A minibinder for Treponema pallidum phosphopantetheine adenylyltransferase

The surface our binder covers is mostly helical, with hydrophobic and acidic side chains side by side and several basic residues nearby. It belongs to phosphopantetheine adenylyltransferase from Treponema pallidum, an enzyme of coenzyme A biosynthesis. Every structure and binding effect I describe comes from computation, and none from measurement.

Here is the target: MKAIFAGSFDPPTFGHLDLVLRARSLFAEVHVLVAVNVQKRYLLSECERVDLMRQVLGDRPGVYVFPWRSLVVTYARDVGARVLVRGVRNATDFCQEFDLAWVHRALDAGLETVFLAAKPCYAALRSSMVREVASFGGDVSTFVPRVVARLLQEKFTQA

And here is the starting binder, 63 residues long: MTEEEKKFLAKNIRRLGRSNLKDNPELADMVKLYLRELIENFDDEDIKETAREALEIVEEQSN

The binder meets the target with its first two helices and neighboring loops. Each step mutates the best binder so far, which I call the parent sequence. Mutated residues are always the binder's, and the partners they touch are the target's.

We begin with L16F/E37L/F42L. Leu16, on the first helix, rests against Gln96, Asp99 and Leu100. Glu37, on the second, lies against Leu71 and Leu107, and the loop residue Phe42 grazes Ala106. Predicted affinity declines from that of the parent sequence. The variant cannot be placed reliably on the target, so there are no contacts to explain why.

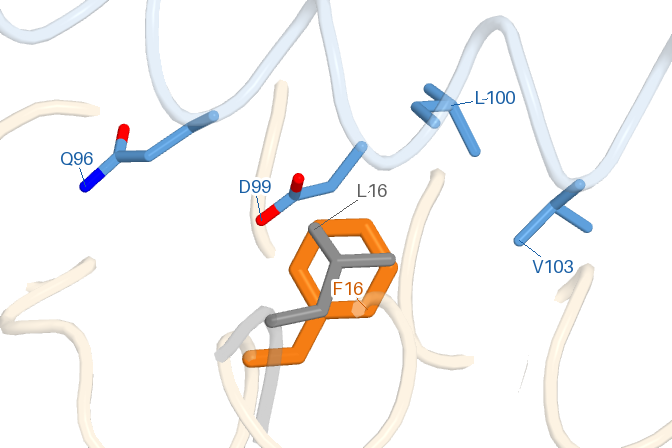
L16F beside target Gln96, Asp99, Leu100 and Val103, with the old side chain gray, the new one orange and target residues blue. Throughout, dashed lines are the polar contacts of just the one model drawn; the discussion ignores those that don't recur across predictions.

Next is N12A, on the first helix, where Asn12 touches Asp99 and hydrogen-bonds to it. Relative to the parent sequence, this mutation is predicted to favor complex formation, and we keep it. Alanine still touches Asp99, without the hydrogen bond. I infer that a small side chain fits here well enough to outweigh that loss.

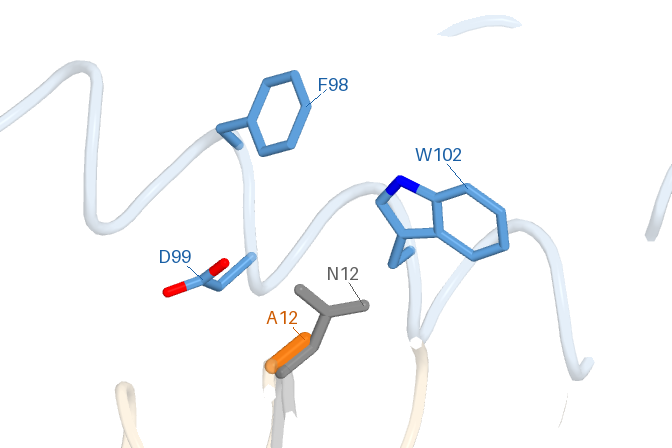
N12A near target Phe98, Asp99 and Trp102.

Now take L16P/L27I/F42S. Leu16 contacts Gln96 and Asp99, Leu27 on the second helix also meets Gln96, and Phe42 leans on Ala106. As I read the prediction, this is a large loss for binding. No dependable bound arrangement emerges. Proline may disrupt the first helix, though I cannot separate it from its companions.

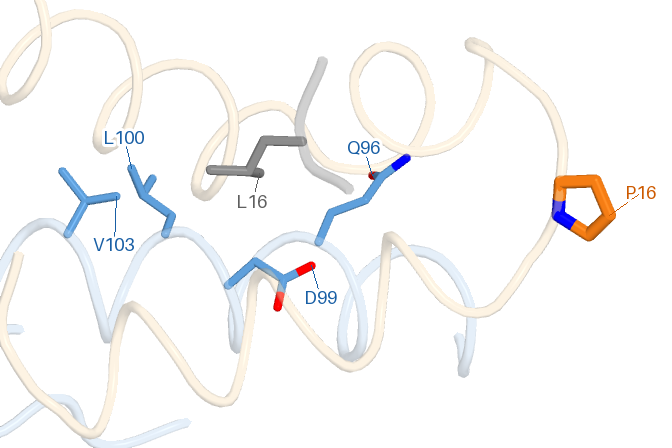
L16P, with the variant laid onto the earlier design's pose, near target Gln96, Asp99, Leu100 and Val103.

Y34N replaces a second-helix tyrosine that touches Leu71, Val73, Leu100, Val103, His104 and Leu107 and hydrogen-bonds to the backbone of Val72 and Val73. Modelled binding surpasses that of the parent sequence, so the mutation stays. Asn34 touches Val103 and Leu107 and hydrogen-bonds to His104, which the binder's Met30 now reaches too. Perhaps a neutral, medium-sized residue holds His104 while letting its neighbors settle against the target.

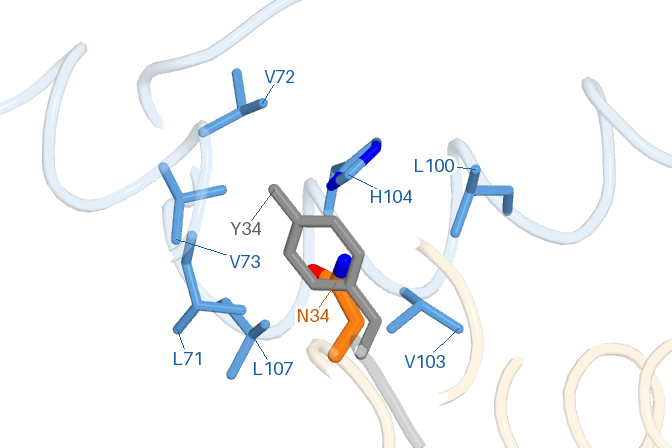
Y34N among target Leu71, Val72, Val73, Val103, His104 and Leu107.

L9F/A12N/R15K alters the first helix. Leu9 sits against Trp102, Val103 and Ala106, Ala12 touches Asp99, and Arg15 forms a salt bridge with that aspartate. This step goes down as a large predicted regression from the parent sequence. Lysine keeps the bridge, but Phe9 loses Trp102 and Asn12 only brushes Asp99 and Trp102. Extra bulk at positions 9 and 12 may spoil the fit.

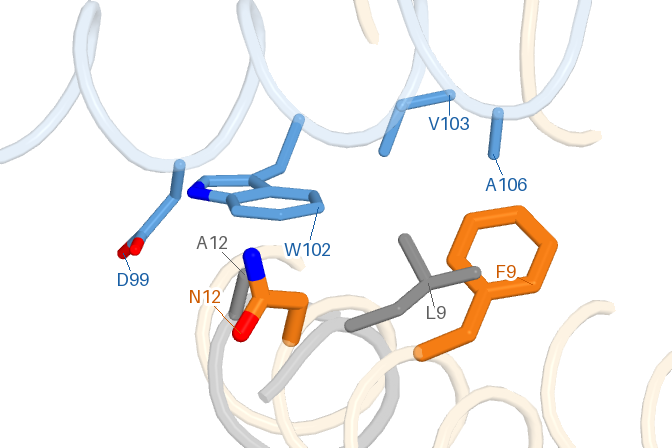
L9F and A12N facing target Asp99, Trp102, Val103 and Ala106.

Consider E26Q/E37D/F42Q. Glu26, on the second helix, hydrogen-bonds to Ser8, Glu37 lies along Leu71 and Leu107, and Phe42 meets Ala106. Computed affinity falls far below that of the parent sequence. Gln26 touches Gly7 and Ser8 but moves its hydrogen bond to Arg86, Asp37 retains both leucines, and Gln42 finds no lasting partner. The binder's Leu38 also leaves Val103, so lost hydrophobic contact may contribute.

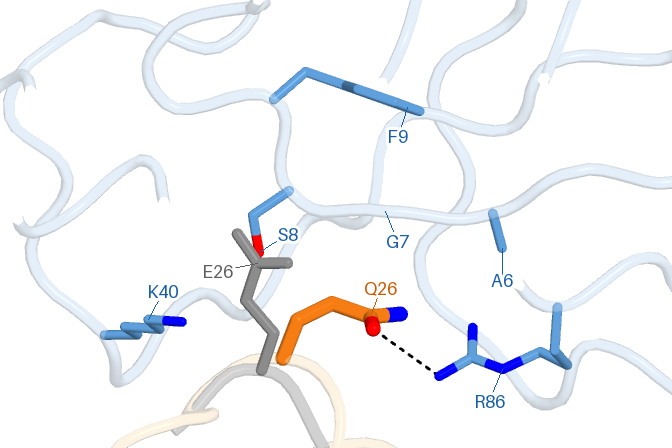
E26Q near target Gly7, Ser8, Lys40 and Arg86.

R15Y/L16Q changes the arginine bridged to Asp99 and the leucine against Gln96, Asp99 and Leu100. Compared with the parent sequence, the pair is expected to disfavor complex formation. Both new residues touch only Asp99, and the salt bridge is gone. Losing either the positive charge or the hydrophobic leucine could account for the result.

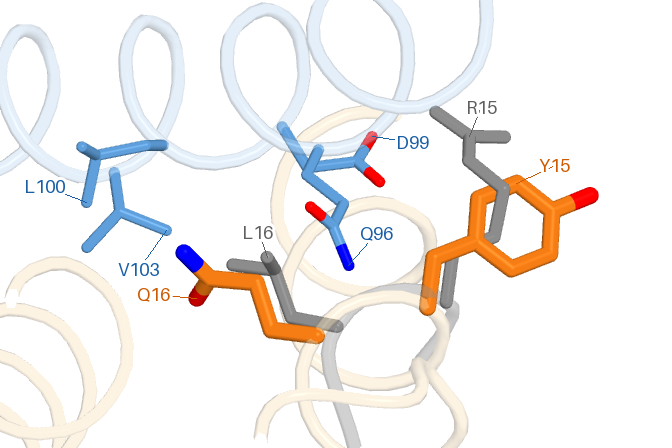
R15Y and L16Q beside target Gln96, Asp99, Leu100 and Val103.

E37P acts alone on the glutamate lying against Leu71 and Leu107. The way I see it, this is a predicted loss for binding. Proline keeps both contacts, but the binder's Glu26 loses Ser8 and its Asn20 loses a backbone hydrogen bond to Gln96. Proline lacks the amide hydrogen a helix uses, so it may distort the second helix and shift distant contacts.

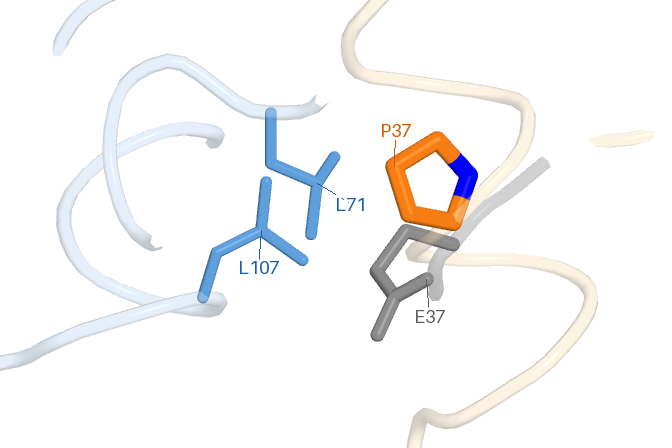
E37P beside target Leu71 and Leu107.

In L9F/N34D, the leucine starts against Trp102, Val103 and Ala106, while the asparagine touches Val103 and Leu107 and hydrogen-bonds to His104. Predicted binding trails far behind that of the parent sequence. Asp34 preserves those contacts, and Phe9 loses Val103. The cost could come from putting a charge beside hydrophobic residues, from the bulkier ring, or from both.

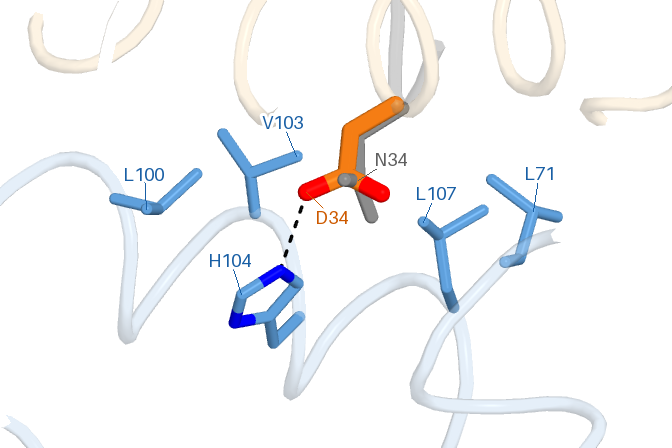
N34D among target Leu71, Leu100, Val103, His104 and Leu107.

Then comes F8Y/L21W/N34Y. Phe8, on the first helix, touches Trp102, Leu21 in a loop skims Gln96, and Asn34 meets Val103, His104 and Leu107. The computed verdict is essentially no change from the parent sequence, which we retain. Tyr8 has no stable contact, Trp21 rests on Gln96, and Tyr34 regains its broad footprint and backbone hydrogen bonds. Gains and losses may cancel.

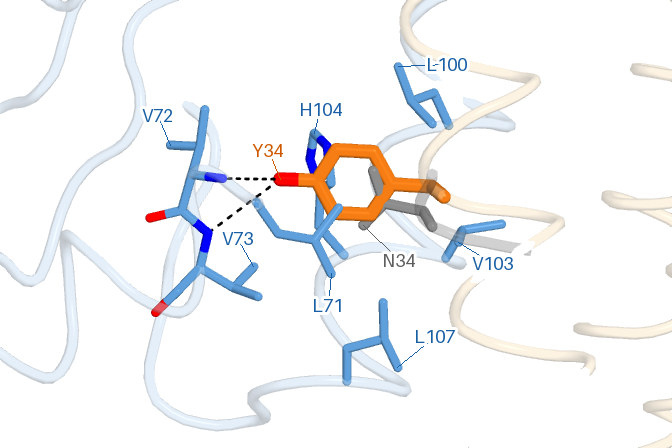
N34Y among target Leu71, Val72, Val73, Leu100 and His104.

R15S/E37D shortens a side chain on each helix: Arg15, bridged to Asp99, and Glu37, resting on Leu71 and Leu107. Predicted affinity drops steeply from that of the parent sequence. Ser15 offers Asp99 a hydrogen bond in place of the salt bridge, and Asp37 touches only Leu71. The missing charge, the shorter reach or both may be responsible.

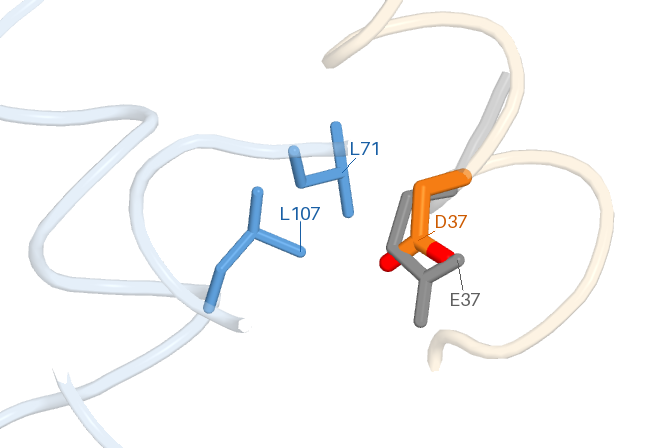
E37D beside target Leu71 and Leu107.

F8V/E26T/N34Y changes Phe8 against Trp102, Glu26, which hydrogen-bonds to Ser8, and Asn34, which hydrogen-bonds to His104. Relative to the parent sequence, it is predicted to strongly disfavor complex formation. Val8 still touches Trp102 and Tyr34 again spreads widely, but Thr26 touches only Gly7, and the binder's Leu9 loses Trp102. Since Tyr34 is tolerated in F8Y/L21W/N34Y, I suspect its different companions.

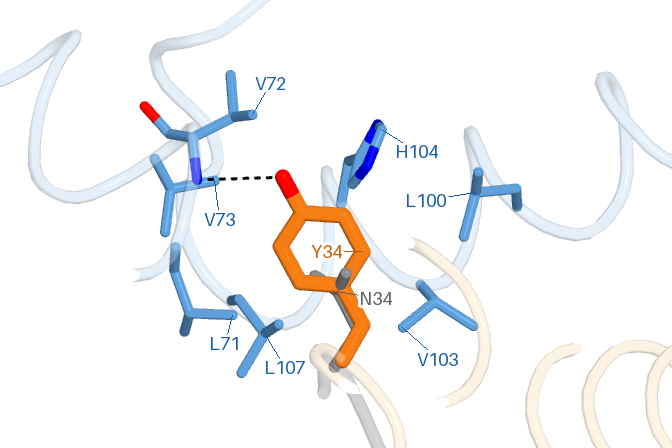
N34Y among target Leu71, Val72, Val73, Leu100, His104 and Leu107.

L27F/M30E/L33M runs along the second helix. Leu27 touches Gln96, Met30 lies against Arg86, Leu100 and His104, and Leu33 just reaches Ser70 and Leu71. I read this as a predicted gain for binding, and all three mutations go forward. Phe27 covers Gln96, Glu97 and Leu100, Glu30 forms a salt bridge with Arg86 while still touching Leu100, and Met33 settles on Leu71. Broader packing and a new charge pair are both plausible causes, though neither is tested alone.

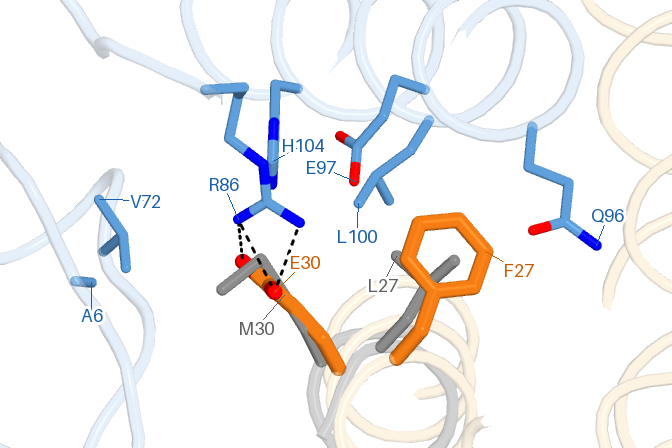
M30E and L27F near target Arg86, Gln96, Glu97, Leu100 and His104.

With L16H/E37P, we replace the leucine now touching Asp99 and the glutamate against Leu71 and Leu107. Modelled binding lags far behind that of the parent sequence. The variant's position on the target is too uncertain for contacts to tell us why. Proline was already unfavorable here by itself, and a polar histidine in place of leucine may add to the cost.

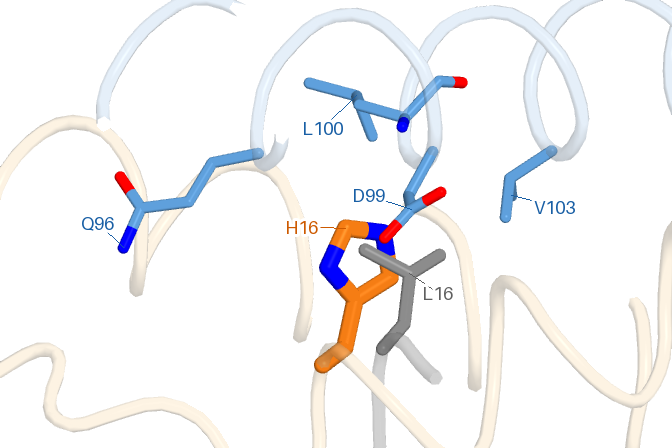
L16H near target Gln96, Asp99, Leu100 and Val103.

F8Q/A12S returns to the first helix, where Phe8 touches Trp102 and Ala12 touches Asp99 and Trp102. It goes down as a computed improvement on the parent sequence, and we keep both mutations. Gln8 stays against Trp102, which the binder's Met1 now reaches as well, and Ser12 hydrogen-bonds to Asp99. Serine may restore that bond while remaining small, but glutamine could share the credit.

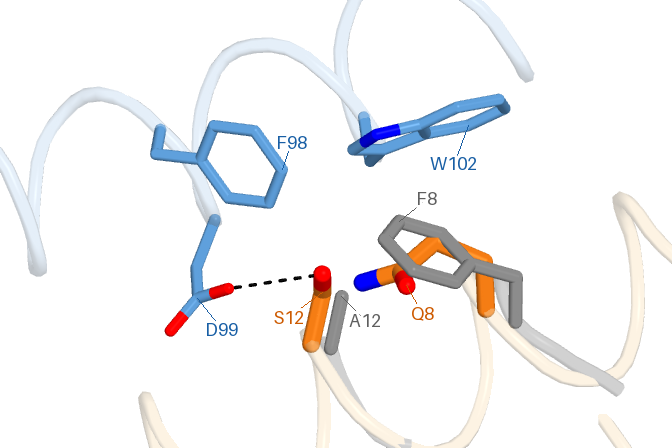
A12S and F8Q near target Phe98, Asp99 and Trp102.

E5Q/N34G changes Glu5, on the first helix against Trp102, and Asn34, which now touches Leu107. Expected affinity declines sharply from that of the parent sequence. Gln5 only brushes Trp102, and Gly34 scarcely reaches Leu71, Val103 and Leu107. Both sites lose packing, and flexible glycine may also loosen the second helix.

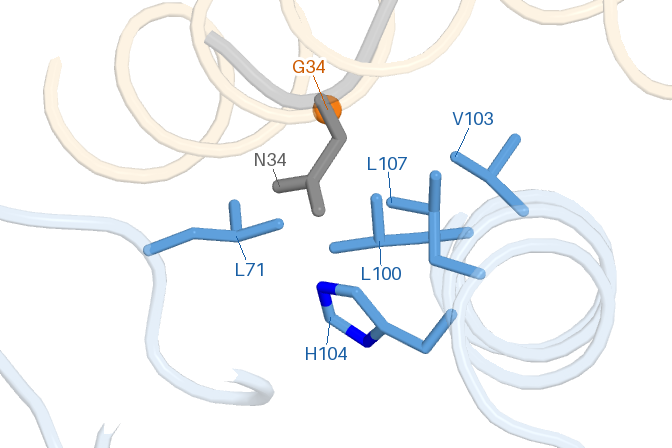
N34G among target Leu71, Leu100, Val103, His104 and Leu107.

The best design overall therefore carries F8Q/N12S/L27F/M30E/L33M/Y34N relative to the start. It is predicted to bind far better than the starting binder, with a confidently modelled interface.

Here is its sequence: MTEEEKKQLAKSIRRLGRSNLKDNPEFADEVKMNLRELIENFDDEDIKETAREALEIVEEQSN

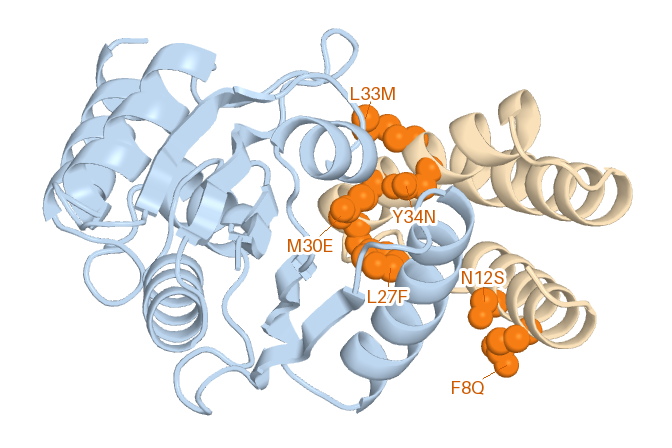
The whole final complex, with the target pale blue, the binder pale orange and the side chains that differ from the start as orange spheres.

So what does this target want? On the binder's first helix, the predictions favor leucine at position 9 against Trp102, Val103 and Ala106, with residues 1, 5 and 8 also gathered around that tryptophan. Facing Asp99, they favor a small residue at 12, arginine at 15 and leucine at 16.

On the second helix, they favor glutamate at 26 for Ser8, an aromatic ring at 27 over Gln96, Glu97 and Leu100, and acidic residues at 29 and 30 opposite Lys40 and Arg86. The binder's Met33, neutral Asn34, long Glu37 and Leu38 cover the hydrophobic patch of Leu71, Val103 and Leu107, while its Phe42 rests on Ala106.

The predictions argue against proline or glycine at the helical sites tried, extra bulk at 9 and 12, and aspartate at 34 or 37. Most of those warnings come from combined mutations, so I hold them more loosely than the three isolated results: alanine over asparagine at 12, asparagine over tyrosine at 34, and glutamate over proline at 37.